# Designing a nanobody against a BlaI/MecI/CopY family regulator

The target is a BlaI/MecI/CopY family transcriptional regulator from Eubacteriales.

Target sequence: MERQIYASEWKIMEYVWTYPGCTLMQIVKAMKEETGWAKSTVTTMVSRMEGKGLLLLSEGDGRAKRIDAAITREDASRAETKSLLDKIYQGSVGLLVSALVENDALPKEEIDELYRILKKAEEKEGDENDV

Starting nanobody, numbered sequentially: QVKLQESGGGLVQPGGSLRLSCASSVPIRFFDMLGWYRQAPGKQRELVAGILDNGILNYADSVKGRFTISRDDAKNTVFLQMNSLTTEDTAVYYCNAQLFFRSGTISYWGQGTQVTVSS

This is the structural model for those sequences.
């Protein structure tokens, strides 16, 4: 099964990697605070993510199911890099840079990683044309 | 620079309809979430409707079945169709666009458009 991870799904994956065996309501509370997502939205996302092999739901000790990640953070990183590269190819690099500059919200480490990815993409394009 | 501009607000009688539009200065396909929030006097701003990048539509319980969010990528515009309005829907409605990063979320907001439902 192909495992494409949307940025919205990544927010849930980050929570589940941080809190293995969490419940749906714990995810709902966290997402409500950050994004305002309704319980029904999170429920639908979790169900779809299980169906595409990103999450594992199991019966826990009691009423609530337990939720674990079905893939490692390392395996998922490839999909996030693809999303960023897609934005670059479609001319959105200015949007990304503006977001970083105007909001001053991202840590230096994430900004440095963005620069590293962009430089690799530029070098890879040149190298691939050399054969 | 990202700019979001709302239009379509106004005064309407209970039971009536309005259609809000939000024009973006940049392609909307690049945002990870597009949505509408509202803030009534003395209340906290709340999510009304959203479109996530995976295609899921998110609605507040109070508007399900009455409001429909949609997008037109060719026009860089997000819409909110508001039907069966009640006085409880009176608020300033804000267009919102979000980018999700591993460490957080960046939001862009419009200026807001007033919706008033009164007889």
């Amino acid at each position: 099964m192909e495992r494409q991870i949307y940025a919205s799904e990544w927010k849930i994956m980050e929570y589940v990697w941080t809190y293995p065996g969490c419940t749906l309501m714990q995810i709902v509370k966290a997402m409500k605070e950050e994004t305002g997502w309704a319980k029904s939205t999170v429920t639908t996302m979790v169900s779809r993510m299980e169906g595409k092999g990103l999450l594992l739901l199991s019966e826990g000790d009691g009423r609530a199911k337990r939720i674990d990640a079905a893939i490692t953070r390392e395996d998922a990183s490839r999909a996030e890099t693809k999303s960023l590269l897609d934005k670059i190819y479609q001319g959105s690099v200015g949007l990304l840079v503006s977001a970083l500059v105007e909001n001053d919200a991202l840590p230096k480490e994430e900004i440095d990683e963005l620069y590293r990815i962009l430089k690799k993409a530029e070098e890879k394009e040149g190298d691939e044309n050399d054969v | 620079q990202v700019k979001l501009q709302e239009s379509g607000g106004g005064l309407v009688q209970p039971g009536g309809s309005l259609r809000l539009s939000c024009a973006s200065s940049v392609p909307i396909r690049f945002f990870d979430m597009l949505g509408w929030y509202r803030q009534a006097p003395g209340k906290q701003r709340e999510l009304v409707a959203g479109i996530l990048d995976n295609g899921i539509l998110n609605y507040a319980d109070s508007v399900k079945g009455r409001f429909t969010i949609s997008r037109d990528d060719a026009k860089n515009t997000v819409f909110l169709q508001m039907n069966s309005l009640t006085t409880e829907d009176t608020a300033v409605y804000y267009c919102n666009a979000q980018l999700f990063f591993r460490s957080g979320t960046i939001s862009y907001w419009g200026q807001g458009t007033q919706v008033t439902v009164s007889s």

All structures and binding effects here are computed estimates that only experiments could confirm.

## Across the three CDRs

Problem: Binder I56 in CDR2 rests against the target's T44, M45 and R48, and Y108 in CDR3 against its A99. What does I56R+Y108D do?

Solution: It is predicted to impair binding severely. No reliable pose emerges. Adding charge at two packing sites may be costly, especially near target R48, but neither replacement is tested alone.

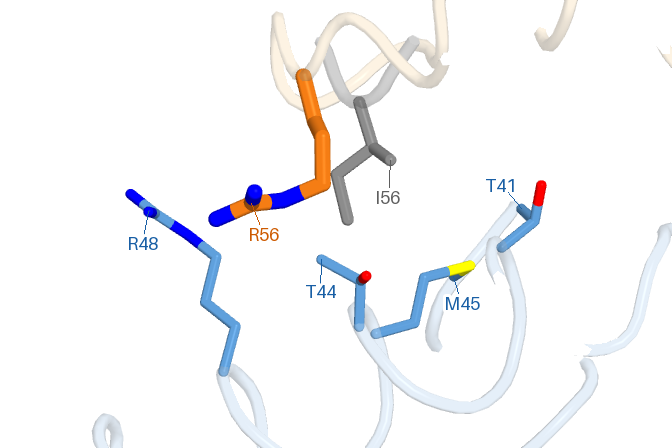
I56R beside target T44, M45 and R48, with the old side chain gray, the new one orange and target residues blue. Only one of the repeated predictions is pictured each time, with dashes for its possible hydrogen bonds; the description keeps to bonds found in a majority of the models.

Problem: Binder F30 in CDR1 lies against target Q90 and S92, and I106 in CDR3 against target A99 and N103. How does F30M+I106M fare?

Solution: Predicted binding is about unchanged. Neither methionine holds a steady contact, and binder R102 loses its salt bridge to target E80, suggesting these interactions are dispensable.

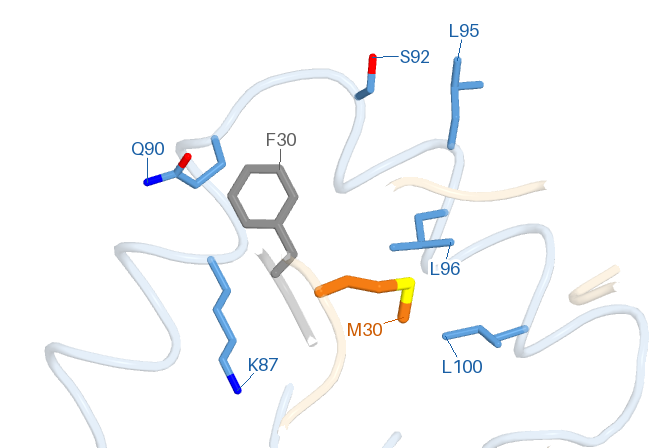
F30M near target Q90, S92 and L95.

Problem: Besides I56's contacts, binder F101 meets target L96 and L106, while S103 meets target P107 and hydrogen-bonds through its backbone to E110. What about I56A+F101Y+S103W?

Solution: The trial leaves predicted binding much the same. A56 only grazes target R48, Y101 moves to target L100 and A105, and W103 finds target L106. New packing may offset what is lost.

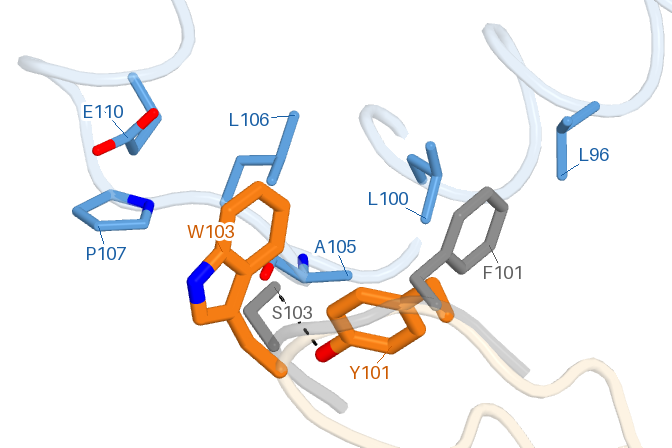
F101Y and S103W near target L96, L100, L106 and P107.

Problem: Binder F31 in CDR1 has no lasting target contact. Does F31Y matter?

Solution: Hardly any change in binding is predicted. Y31 also stays unengaged, so its hydroxyl apparently finds no partner.

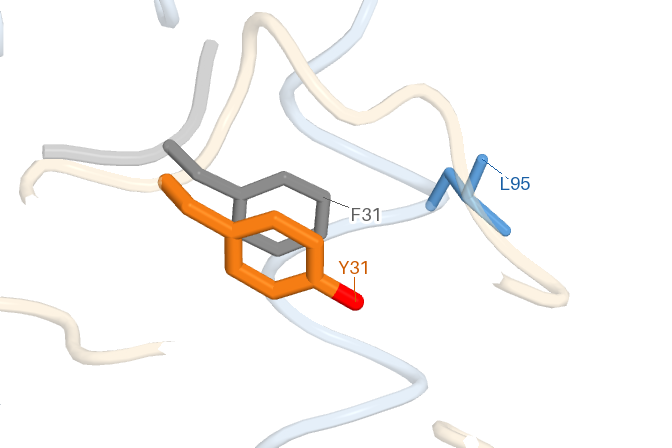
F31Y near target L95.

## CDR2 and its neighbors

Problem: Binder N54 packs against target Y6, while F31 remains free. What follows from F31A+N54W?

Solution: The pair is predicted to diminish binding sharply. The complex has no dependable pose. Tryptophan may crowd target Y6, or losing F31 may unsettle CDR1.

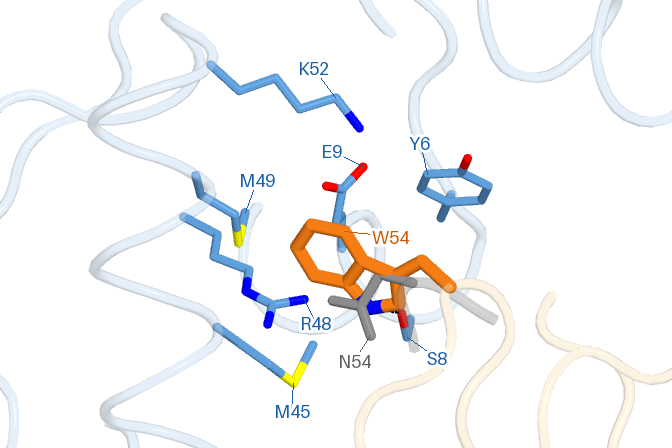
N54W near target Y6, S8 and E9.

Problem: Binder N58 hydrogen-bonds to the target's T41 and the backbone of its A38. How does N58R compare?

Solution: This replacement is predicted to impair binding. R58 lies against target W37 and T41 without either hydrogen bond, and binder L52 loses target S8 and M45. Arginine is probably too long for this close polar fit.

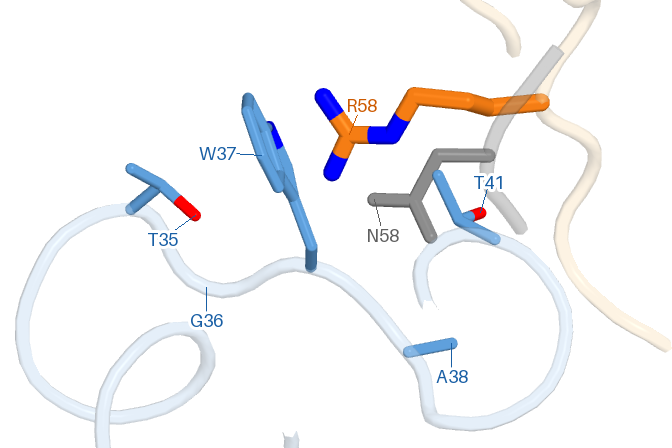
N58R beside target W37, A38 and T41.

Problem: Binder D53 packs against target Y6 and A7, and hydrogen-bonds to the A7 and S8 backbone and the S8 side chain. F30 touches target Q90 and S92. What happens with F30T+D53L?

Solution: A steep loss of binding is predicted, with no trustworthy pose. Aspartate suits the exposed backbone NH groups at the start of a helix, where target A7 and S8 sit. Leucine cannot accept those bonds, making it the likelier cause.

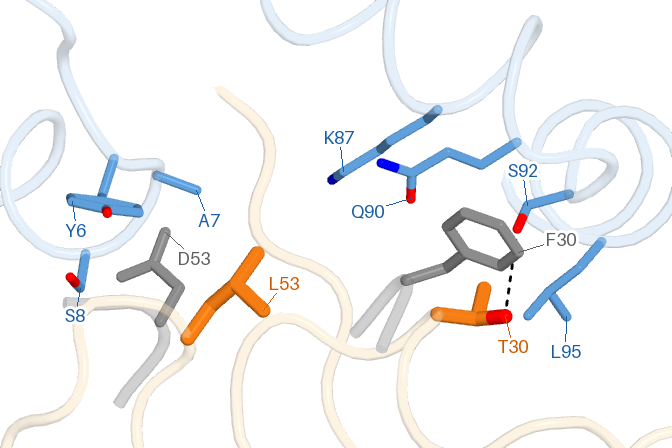
F30T and D53L near target A7, S8, Q90 and S92.

Problem: Binder Y59 only brushes target A38, while D53 holds that helix start. What does D53I+Y59W do?

Solution: It is predicted to diminish binding greatly. Again no pose is reliable. Two hydrophobic replacements now point to D53's hydrogen bonds, though each comes with a second change.

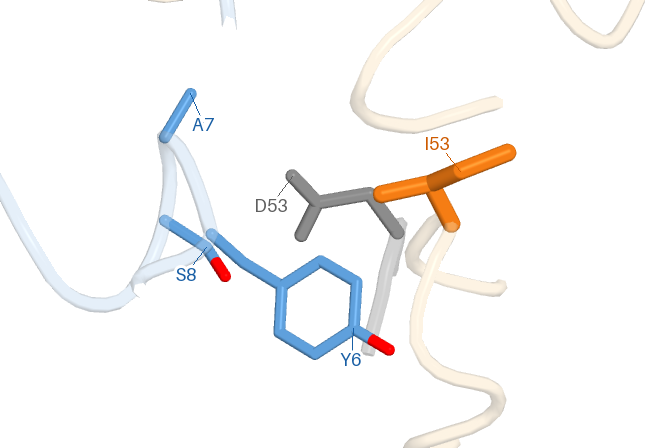
D53I beside target Y6, A7 and S8.

Problem: Binder I56 covers target T44, M45 and R48. What is the effect of I56Q?

Solution: Predicted binding holds about steady. Q56 keeps target T44 and hydrogen-bonds to target R48 and the T41 backbone. Polar bonds seem to compensate for reduced packing.

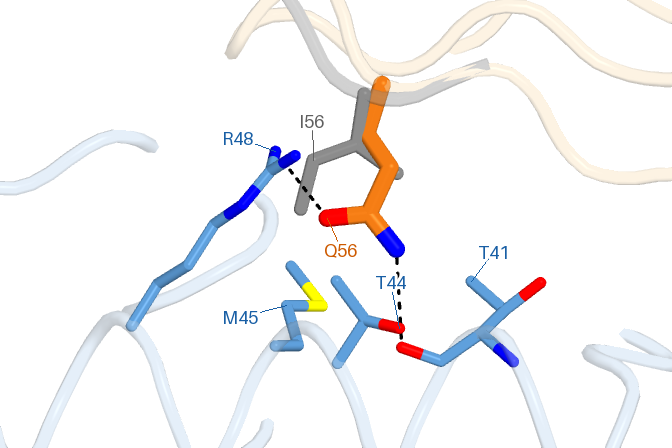
I56Q beside target T41, T44, M45 and R48.

## CDR3 and the loops around it

Problem: Binder S103 touches target P107 and E110, bonding to the latter through its backbone. Does S103G change anything?

Solution: The prediction is essentially level. G103 barely reaches target E110, while binder F100 gains target T35. The serine's contacts appear to contribute little.

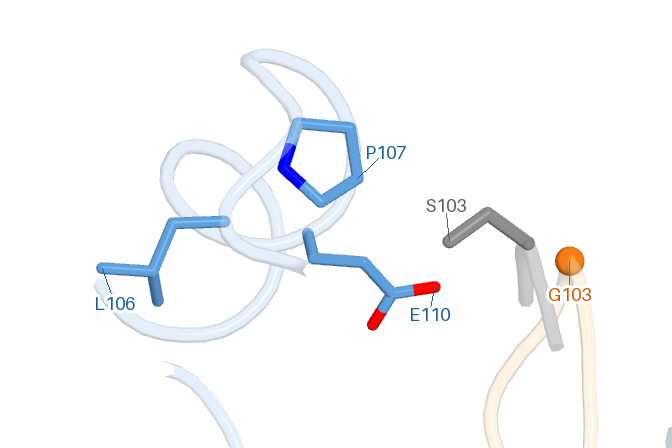
S103G near target P107 and E110.

Problem: Binder R29 in CDR1 grazes target Q90, N58 bonds to target A38 and T41, and S103 meets target P107 and E110. How does R29K+N58D+S103R fare?

Solution: The combination is predicted to boost binding and becomes the parent. K29 still just brushes target Q90. D58 packs against target S40 and T41 and bonds to the T41 backbone, while binder Q98 gains a bond to the target's T35 backbone. R103 touches target P107 but approaches the like charge of target R73. Aspartate's compact shape may suit position 58, though no replacement can be credited individually.

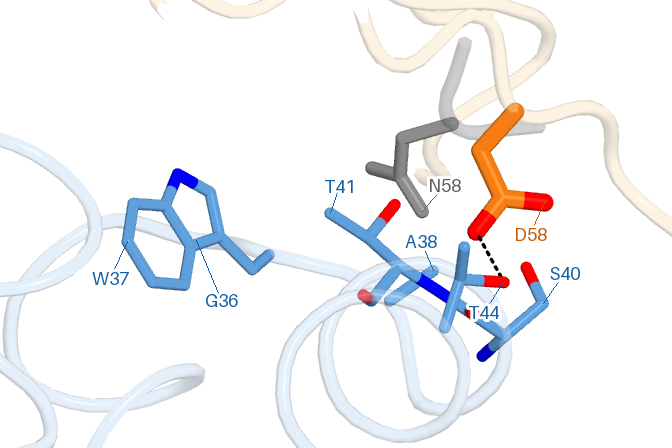
N58D beside target A38, S40 and T41.

Problem: In the new parent, binder R102 packs against target W10 and E110, with a backbone hydrogen bond to E110. What does R102G do?

Solution: This single replacement is predicted to improve binding, and it is carried forward. G102 only skims target W10, K11 and E14. Elsewhere, binder L47 gains target G36 and W37, and D58 also gains W37, although some hydrogen bonds disappear. Glycine's flexibility and lack of bulk may let the nanobody settle differently.

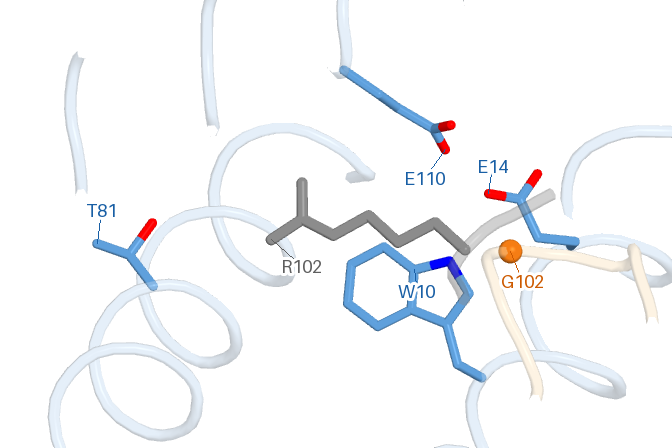
R102G near target W10, E14 and E110.

## The CDR2 flanks

Problem: Binder N54 touches target Y6, D58 packs against target W37 and bonds to A38 and T41, and Y108 grazes target A99 and N103. What about N54G+D58Q+Y108Q?

Solution: Together they are predicted to diminish binding. G54 barely meets target Y6, and Q108 barely meets target E102. Q58 retains target T41 but loses W37 and the A38 bond. As with arginine, extra length at 58 may be responsible, though the other replacements could contribute.

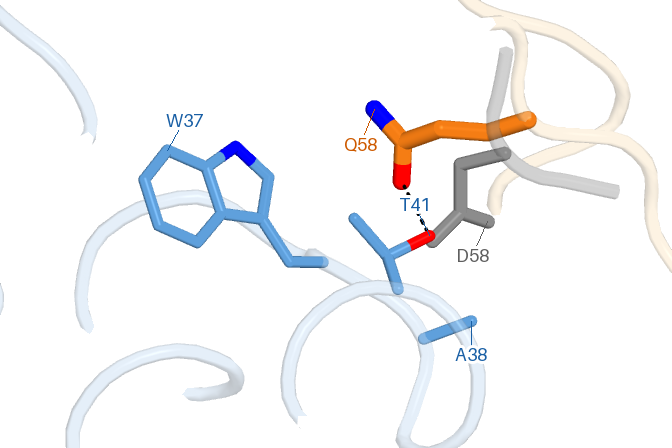
D58Q beside target W37, A38 and T41.

Problem: With binder N54 against target Y6 and D58 against target W37, A38 and T41, how does N54R+D58Y compare?

Solution: Binding is predicted to be badly impaired, and no credible pose results. Both side chains grow, so crowding at either site is plausible.

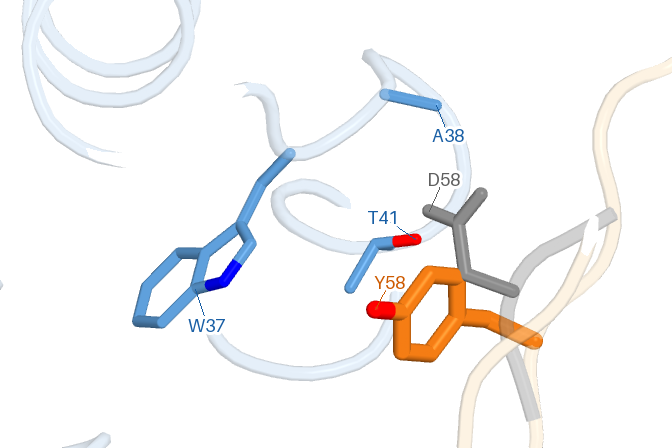
D58Y beside target W37, A38 and T41.

## CDR1 and CDR3

Problem: Binder F30 now packs against target S92 and L95, and T105 in CDR3 hydrogen-bonds to target K11. What follows from F30S+T105N?

Solution: This pair is predicted to boost binding, giving a new parent. S30 bonds through its backbone to target S92, while N105 only brushes target K11 and E34. Binder F31 and L99 gain target L95, and V26 loses it. Removing the ring may admit these neighbors, but the replacements are not tested separately.

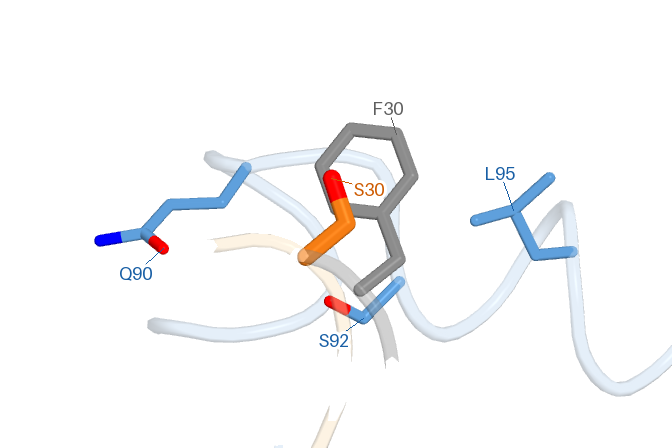
F30S near target Q90, S92 and L95.

Problem: Binder G102 skims target W10, K11 and E14. R103 now lies against target K11, E14 and Y15, with a backbone bond to K11 and a salt bridge to E34. What does G102R+R103S do?

Solution: Restoring these starting residues is predicted to impair binding, so the parent stays. R102 packs against target W10, bonds to S77 and forms salt bridges with E14 and E80, while S103 shifts to target A105 and P107. However, binder L99 loses target L96 and F101 loses target L100. The new salt bridges apparently cannot repay the lost packing and R103 contacts.

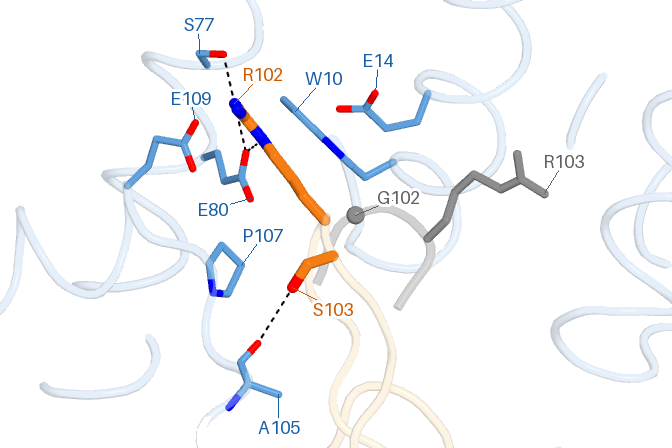
G102R and R103S, with the old binder laid onto the new pose, near target W10, E14, E80 and P107.

## What the target wants

The best design carries R29K+F30S+N58D+R102G+S103R+T105N and is predicted to bind far better than the start, with a confidently modelled interface.

Its sequence: QVKLQESGGGLVQPGGSLRLSCASSVPIKSFDMLGWYRQAPGKQRELVAGILDNGILDYADSVKGRFTISRDDAKNTVFLQMNSLTTEDTAVYYCNAQLFFGRGNISYWGQGTQVTVSS

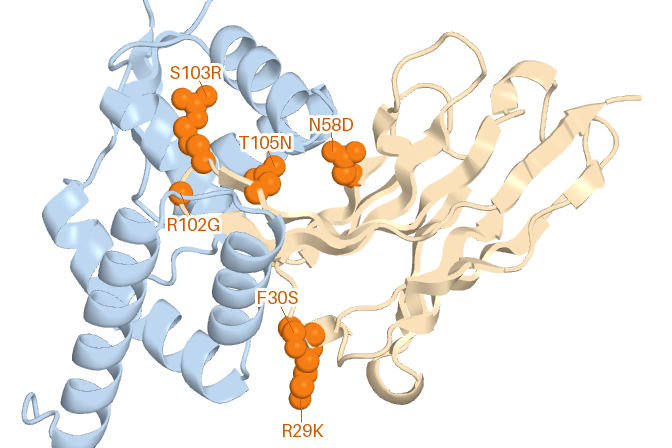
The final complex, with the target pale blue, the binder pale orange and side chains that differ from the start as orange spheres.

The predictions favor keeping binder D53 as a hydrogen-bond acceptor for target A7 and S8, and a short polar residue at 58 for target A38 and T41. Position 56 accepts isoleucine or glutamine. In CDR3, they favor glycine at 102, with R103 beside it reaching target E34. Serine at 30 is favored together with asparagine at 105.

Hydrophobic side chains carry much of the remaining modelled interface, though most were never varied. Binder M33, L47, L52 and F100 surround target W37, while F31, L99, F101 and I106 cover target L95, L96, A99 and L100. Binder D32 adds a salt bridge to target K87.

The predictions argue against long or bulky residues at 58 and arginine at 102. With less certainty, because these changes came in pairs, they also disfavor hydrophobic residues at 53, large ones at 54, and arginine at 56 combined with aspartate at 108.